Q: The target is a cupin domain-containing protein from the Terrabacteria group: MMFKKIIIPKEELQFRQDGFDNKYLINEGSRAIGLFAISKNQEIPAQISAQDVCFFIIEGNIEVMLDDKNFNMKEGELLLIPKQTAYTVKMIEDTKFLTVRM

The starting binder is a nanobody: QVQLVESGGGLVQPGGRLRLSCAASGFIFRFADMQWYRQSPGTERELVAAINGGRGTTDYGDSVKGRFTISRDNAKTTVYLEMNSLKPEDTATYYCSATVITVEYWGRGTQVTVSS

Structure prediction before any mutation:
Amino acid sequence: MMFKKIIIPKEELQFRQDGFDNKYLINEGSRAIGLFAISKNQEIPAQISAQDVCFFIIEGNIEVMLDDKNFNMKEGELLLIPKQTAYTVKMIEDTKFLTVRM
Amino acid sequence: QVQLVESGGGLVQPGGRLRLSCAASGFIFRFADMQWYRQSPGTERELVAAINGGRGTTDYGDSVKGRFTISRDNAKTTVYLEMNSLKPEDTATYYCSATVITVEYWGRGTQVTVSS
């Protein structure tokens, strides 16, 4: 736990040779804050979260596909996805992003 | 589609050893942080051990540090819990859990009973 310390999220992550790096700042079952670095062209297959979810793009570019909408997200952009909503994510570029479950 | 199947539980004497396995399928295993939780009747689930997907770093609950070891085999999509020096207070249902980006998956659990 990194309470009471300034965190620079992009410095917590590296783009790794196997295309995946992650760190959870909080992971307490139903609530979490996660940091991810995923290489271009990788896809997170369909997920349905029991909690509301936030995606925030630290650097790079992703496409989030919901049942009825697609969102192209770039650095500095944030998307809220309500609980019980199916979504997929595709890395358009090498991307660092933050997630929140709440 | 997603499956987490725990095995290796059973009845063991105090001071004994057990090795739990959790076979995973239906998701990209290398994206998953894997965890073992346990729960006794009337209590809340508690984290026993965790292993990170990205770098393989581990974390342990205070009551099991030095006695339990979590490991993973990405080629077999399996996570393990090696339990040594077992005590009656380790008696619980042990659940395998996966956190894949924003979603948690849970296995059905395997019973560990430590008793004379």

How does it sit?

A: Numbering sequentially along each chain, binder D33, N52 and G54 hydrogen-bond to target N22. In the binder's CDR3 loop, I101 rests against target F20, F36 and I44, while E104 forms a salt bridge with target R101. All structures and binding effects here are computed predictions, not measurements.

Q: The first trial is I28S, in CDR1, where isoleucine touches target P45. Does it strengthen binding?

A: No, predicted binding stays about the same. Serine hardly reaches P45, suggesting that this contact matters little. The starting design remains the current lead.

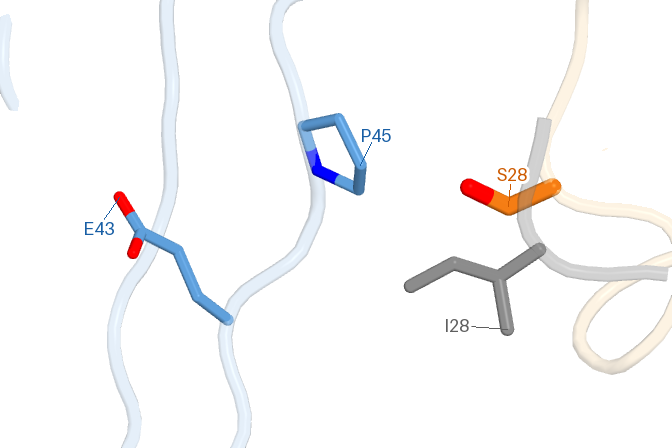
I28S beside target E43 and P45, with the old side chain gray, the new one orange and target residues blue. In every panel, a dashed line is a polar contact in that particular model; a bond that most other predictions lack is treated as absent in the text.

Q: Binder F31 lies against target F20 and Q42. Is binding lost with F31M?

A: No, it's predicted to be preserved. Methionine keeps the F20 contact, so a ring seems unnecessary here. The current lead is unchanged.

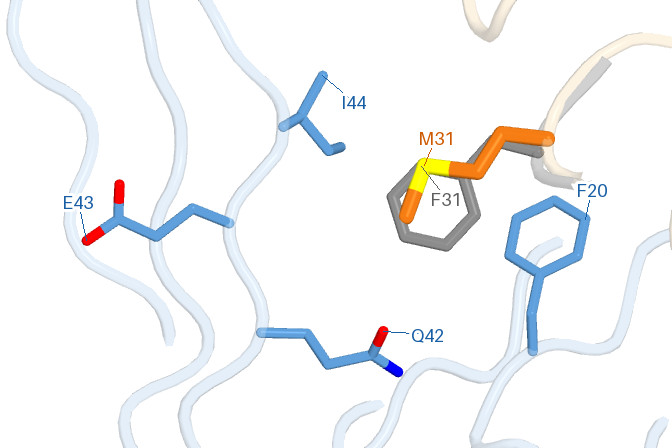
F31M with target F20, Q42 and I44.

Q: Binder D33 bonds to target N22 and touches Y24. Changing it along with F31, as F31Y/D33E, would impair recognition. True?

A: True, predicted recognition suffers greatly. Tyrosine hydrogen-bonds to target Q42, but binder positions 33, 52 and 54 each lose a bond to N22. The longer glutamate may disrupt that cluster, though neither replacement is isolated.

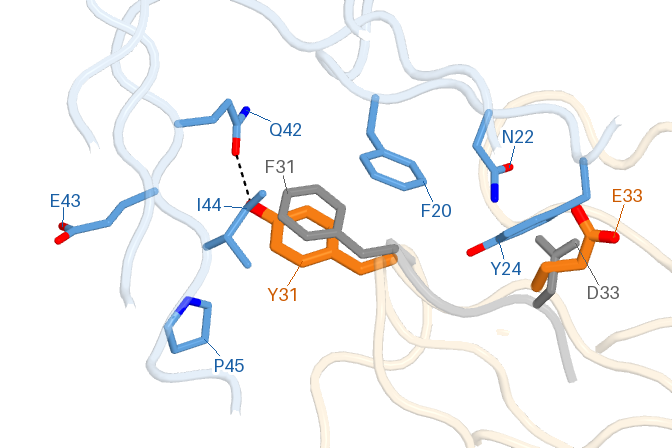
F31Y/D33E with target F20, N22, Y24 and Q42.

Q: Binder G53, in CDR2, grazes target F20 and N22. What is the expected outcome of G53L?

A: Probably much weaker binding. No reliable pose emerges, so contacts cannot explain it, but leucine may be too bulky here.

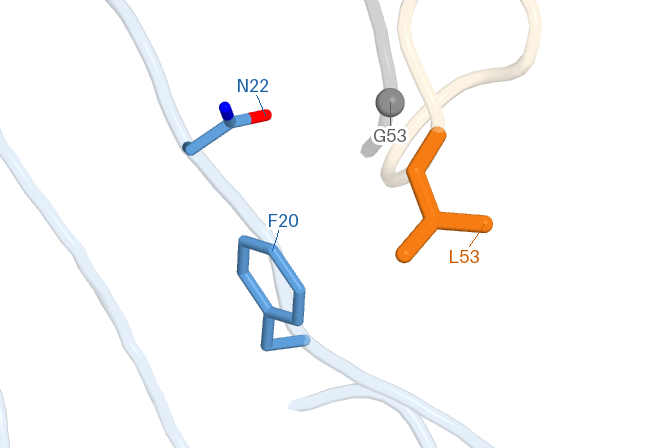
G53L with target F20 and N22.

Q: Back to the aspartate against target N22 and Y24. True or false: the D33N variant binds less tightly than the current lead.

A: True, it is predicted to bind less tightly. Asparagine keeps both contacts, but binder G54 loses its backbone bond to N22. Aspartate's charge may help organize this cluster.

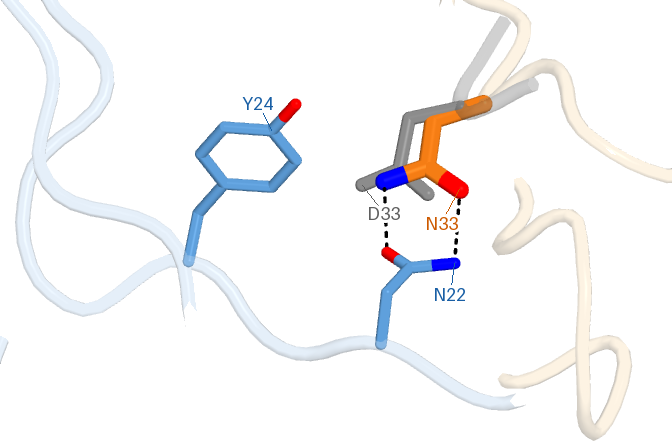
D33N with target N22 and Y24.

Q: Binder R30 bonds to target Q42, binder T102 to target Q47, S49 and Y87, and binder E104 to target R101. Say what R30F/T102V/E104Q does to the interaction.

A: It loosens the modelled interaction. Phenylalanine meets target D18 and F20, valine loses threonine's hydrogen bonds while its backbone bonds to R101, and glutamine reduces the salt bridge to a hydrogen bond. Losing the hydroxyl or either charge could be responsible.

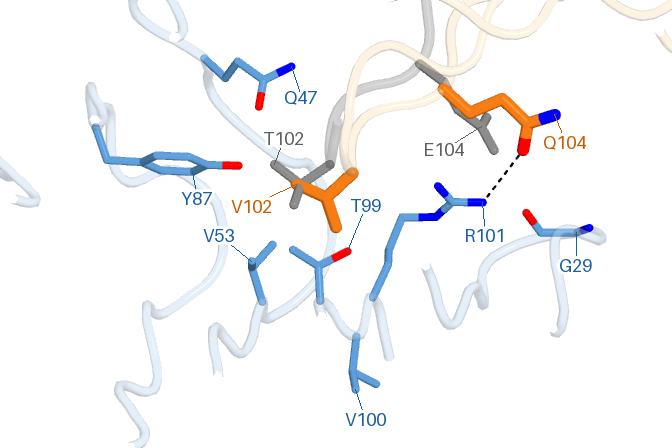
T102V/E104Q with target Q47, V53, Y87 and R101.

Q: Next is D33L/I101L/Y105F. The aspartate bonds to target N22, the isoleucine touches target F20, F36 and I44, and the tyrosine has no lasting contact. Does this strengthen binding?

A: No, predicted binding gets weaker. Binder L101 touches target F36, I44 and F97, but leucine at 33 cannot hydrogen-bond through its side chain, and binder N52 and G54 also lose bonds to N22. That polar loss is a plausible cause.

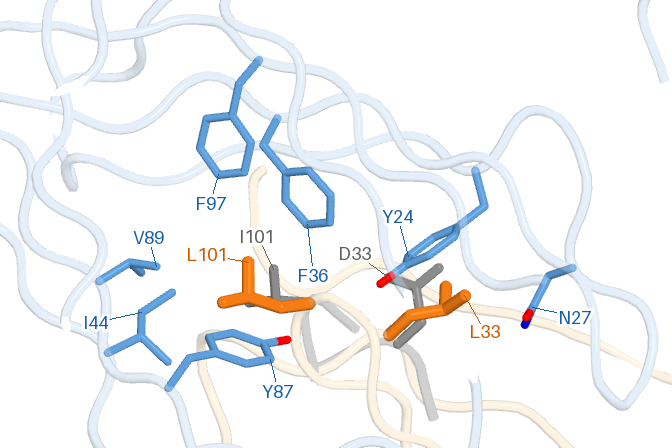
D33L/I101L with target Y24, F36, I44 and F97.

Q: Binder N52 hydrogen-bonds to both the backbone and side chain of target N22. Is binding lost with N52D?

A: Yes, predicted binding declines sharply. Aspartate scarcely contacts N22. It matches asparagine in size but lacks the amide's hydrogen-bond donor, which the pairing probably needs.

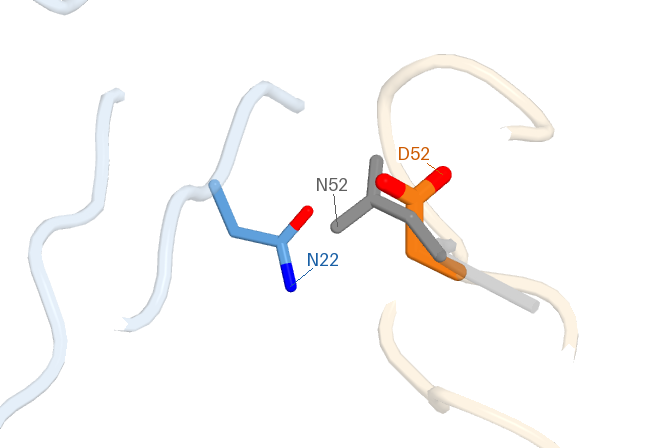
N52D with target N22.

Q: R30S/F31M/D33T changes CDR1 residues that contact target Q42, F20, N22 and Y24. It would impair recognition. True?

A: True, recognition is predicted to suffer. Methionine keeps F20 and threonine keeps N22 and Y24, but serine drops the Q42 bond. Despite new bonds elsewhere, binder G54 and V100 lose backbone bonds. As with D33N, removing the aspartate may contribute.

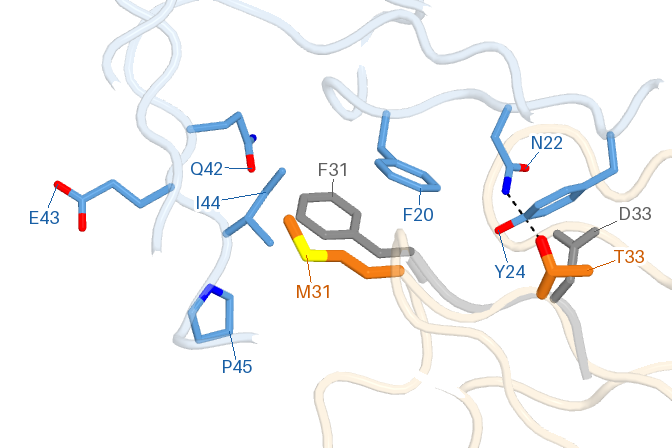
F31M/D33T with target F20, N22 and Y24.

Q: Binder V103 touches target Q47 and S49, and binder E104 pairs with target R101. What is the expected outcome of V103F/E104N?

A: Probably diminished binding. Phenylalanine adds target I48 and Y87, and asparagine hydrogen-bonds to target G29 and R101. However, the salt bridge goes, as do bonds from binder V100 and T102 to Q47, and these losses may outweigh the extra packing.

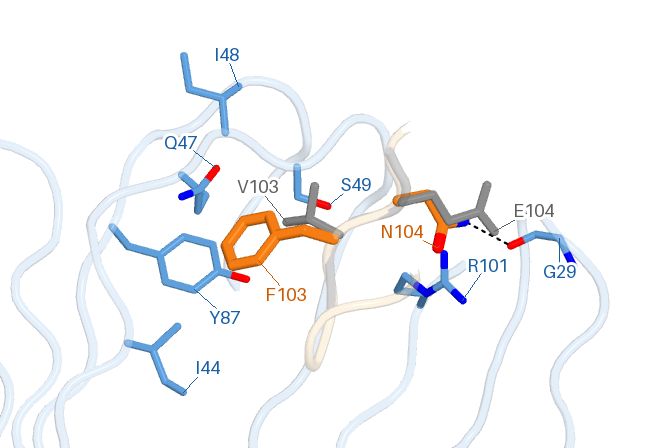
V103F/E104N with target G29, Q47, I48, Y87 and R101.

Q: Binder V100 bonds to target Q47 through its backbone. True or false: V100F binds less tightly than the current lead, still the starting design.

A: False; it is predicted to bind more tightly. The bond survives and the ring settles against target I44 and Q47, probably burying surface that valine leaves exposed. This variant becomes the current lead.

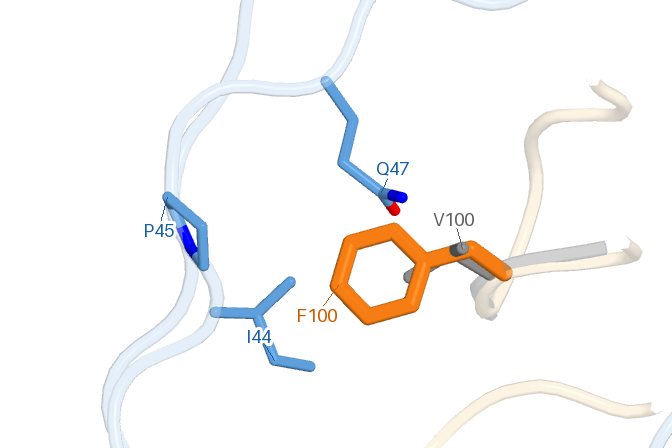
V100F with target I44, P45 and Q47.

Q: In this lead, binder G53 skims target F20 and N22, while binder E104 touches only target G29. Say what G53A/E104D does.

A: It tightens the predicted interaction, and both replacements carry forward. Alanine rests on F20 and aspartate forms a salt bridge with target R101, although binder R30 loses one with target D18. A methyl may fit where leucine does not, and the shorter acid may align better, but their contributions cannot be separated.

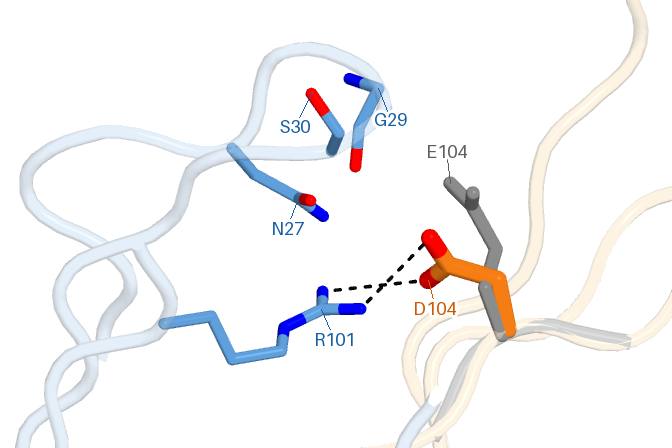
E104D with target G29 and R101.

Q: Binder N52 still holds target N22 by backbone and side chain. Does N52T strengthen binding?

A: No, computed binding gets far weaker. Threonine makes no stable target contact, probably because its short, branched side chain cannot reproduce the amide's reach and bonding.

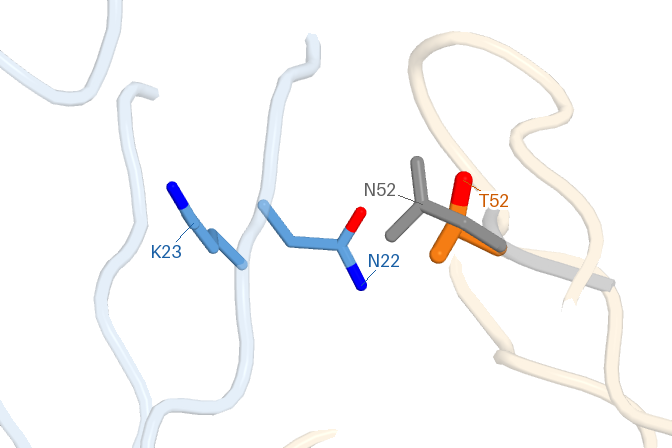
N52T with target N22 and K23.

Q: Binder F31 touches target F20, binder G54 bonds to target N22, and binder I101 lies against target F36, I44 and Q47. Is binding lost with F31M/G54S/I101F?

A: No, a gain is predicted, and all three enter the current lead. Methionine keeps F20, serine bonds to target R16, D21 and N22, and the new ring nestles among target F20, F36, I38, I44 and F97. Binder F100 gives up its I44 contact and Q47 bond. Since F31M alone looks neutral in the starting design, the serine, the ring or both probably supply the gain.

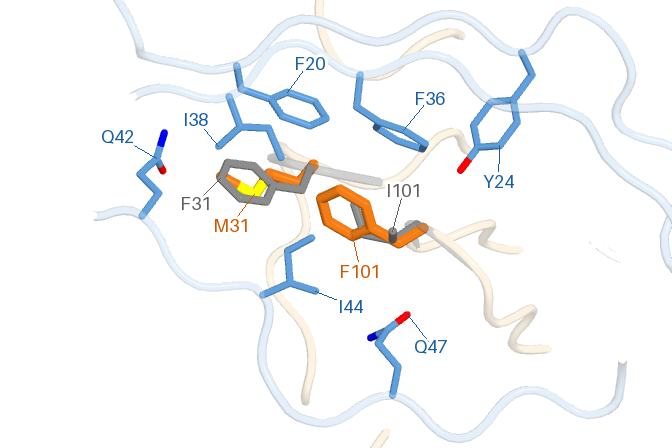
F31M/I101F with target F20, F36, I38 and I44.

Q: Binder I28 touches target P45, binder N52 bonds to target N22, and binder T102 bonds to target Q47, S49 and Y87. I28L/N52L/T102H would impair recognition. True?

A: True, severely so in the prediction. The pose is too uncertain to assign contacts. Losing the N52 amide is a likely cause, given the other replacements there, and histidine may also crowd its site.

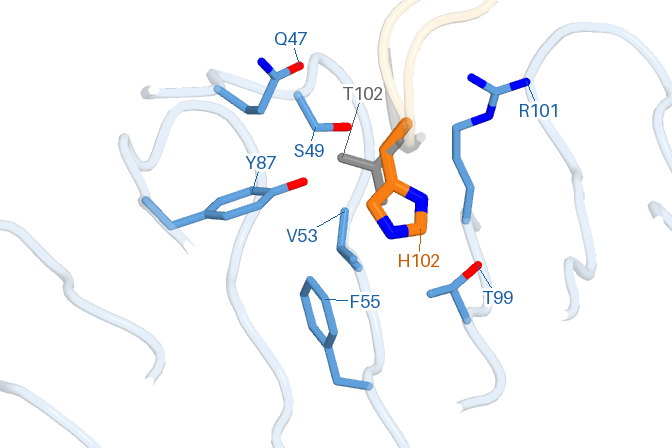
T102H with target Q47, S49, V53 and Y87.

Q: Binder D33 still contacts target N22 and Y24, and binder V103 touches target Q47. What is the expected outcome of D33N/V103L?

A: Probably diminished binding. Asparagine keeps its partners and leucine adds target I48 and S49, so the contacts don't explain the decline. It does agree with D33N alone.

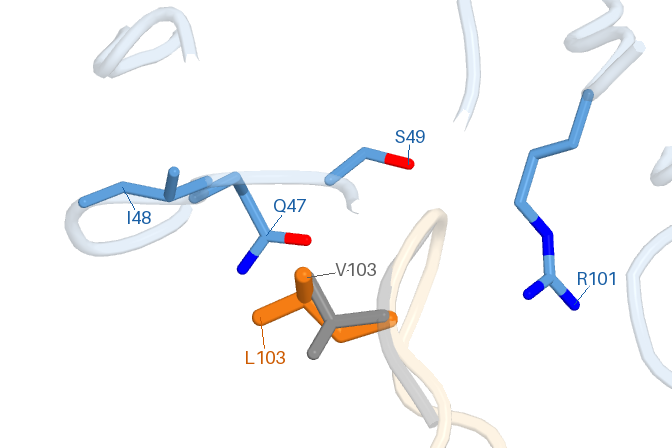
V103L with target Q47, I48 and S49.

Q: Binder R30 hydrogen-bonds to target Q42. True or false: the R30N variant binds less tightly than the current lead.

A: False; predicted binding is roughly equal. Asparagine only brushes target F20, so the Q42 bond appears dispensable. The current lead keeps its arginine.

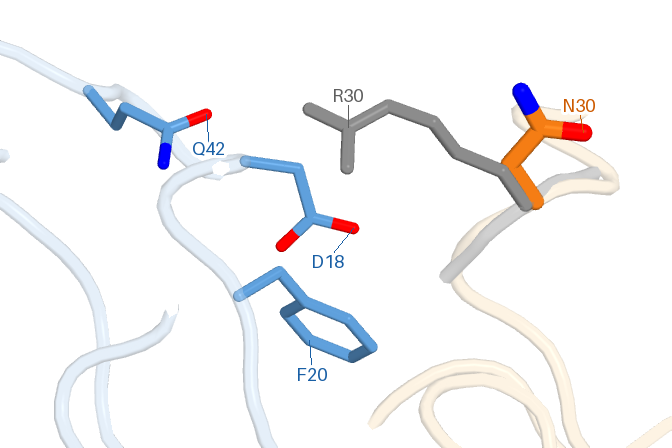
R30N with target D18, F20 and Q42.

Q: Which design comes out best overall?

A: The one carrying F31M/G53A/G54S/V100F/I101F/E104D, with a confidently modelled interface and far better predicted binding than the start: QVQLVESGGGLVQPGGRLRLSCAASGFIFRMADMQWYRQSPGTERELVAAINASRGTTDYGDSVKGRFTISRDNAKTTVYLEMNSLKPEDTATYYCSATFFTVDYWGRGTQVTVSS

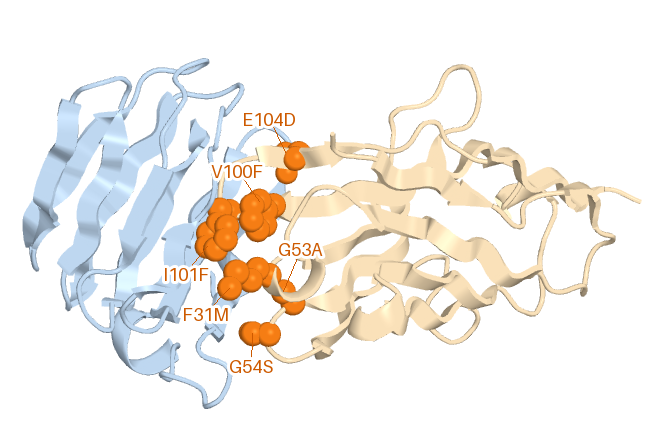
The final complex, with the target pale blue, the binder pale orange and side chains that differ from the start as orange spheres.

Q: What does this target want from a binder?

A: The predictions favor a precise polar cluster around target N22, with aspartate at binder position 33 and, above all, asparagine at 52. Small neighbors, alanine at 53 and serine at 54, appear to suit it.

In CDR3, they favor phenylalanine at 100, near target P45 and Q47, and at 101, in the hydrophobic patch around target F36. Threonine at 102 bonds to target Q47 and Y87, and aspartate at 104 pairs with target R101. Among the adopted replacements, only V100F shows a predicted gain on its own.

Binder positions 28, 30 and 31 look tolerant. The predictions argue against replacing D33 or N52, putting bulk at 53, or trading CDR3's hydroxyl and salt bridge for more hydrophobic contact.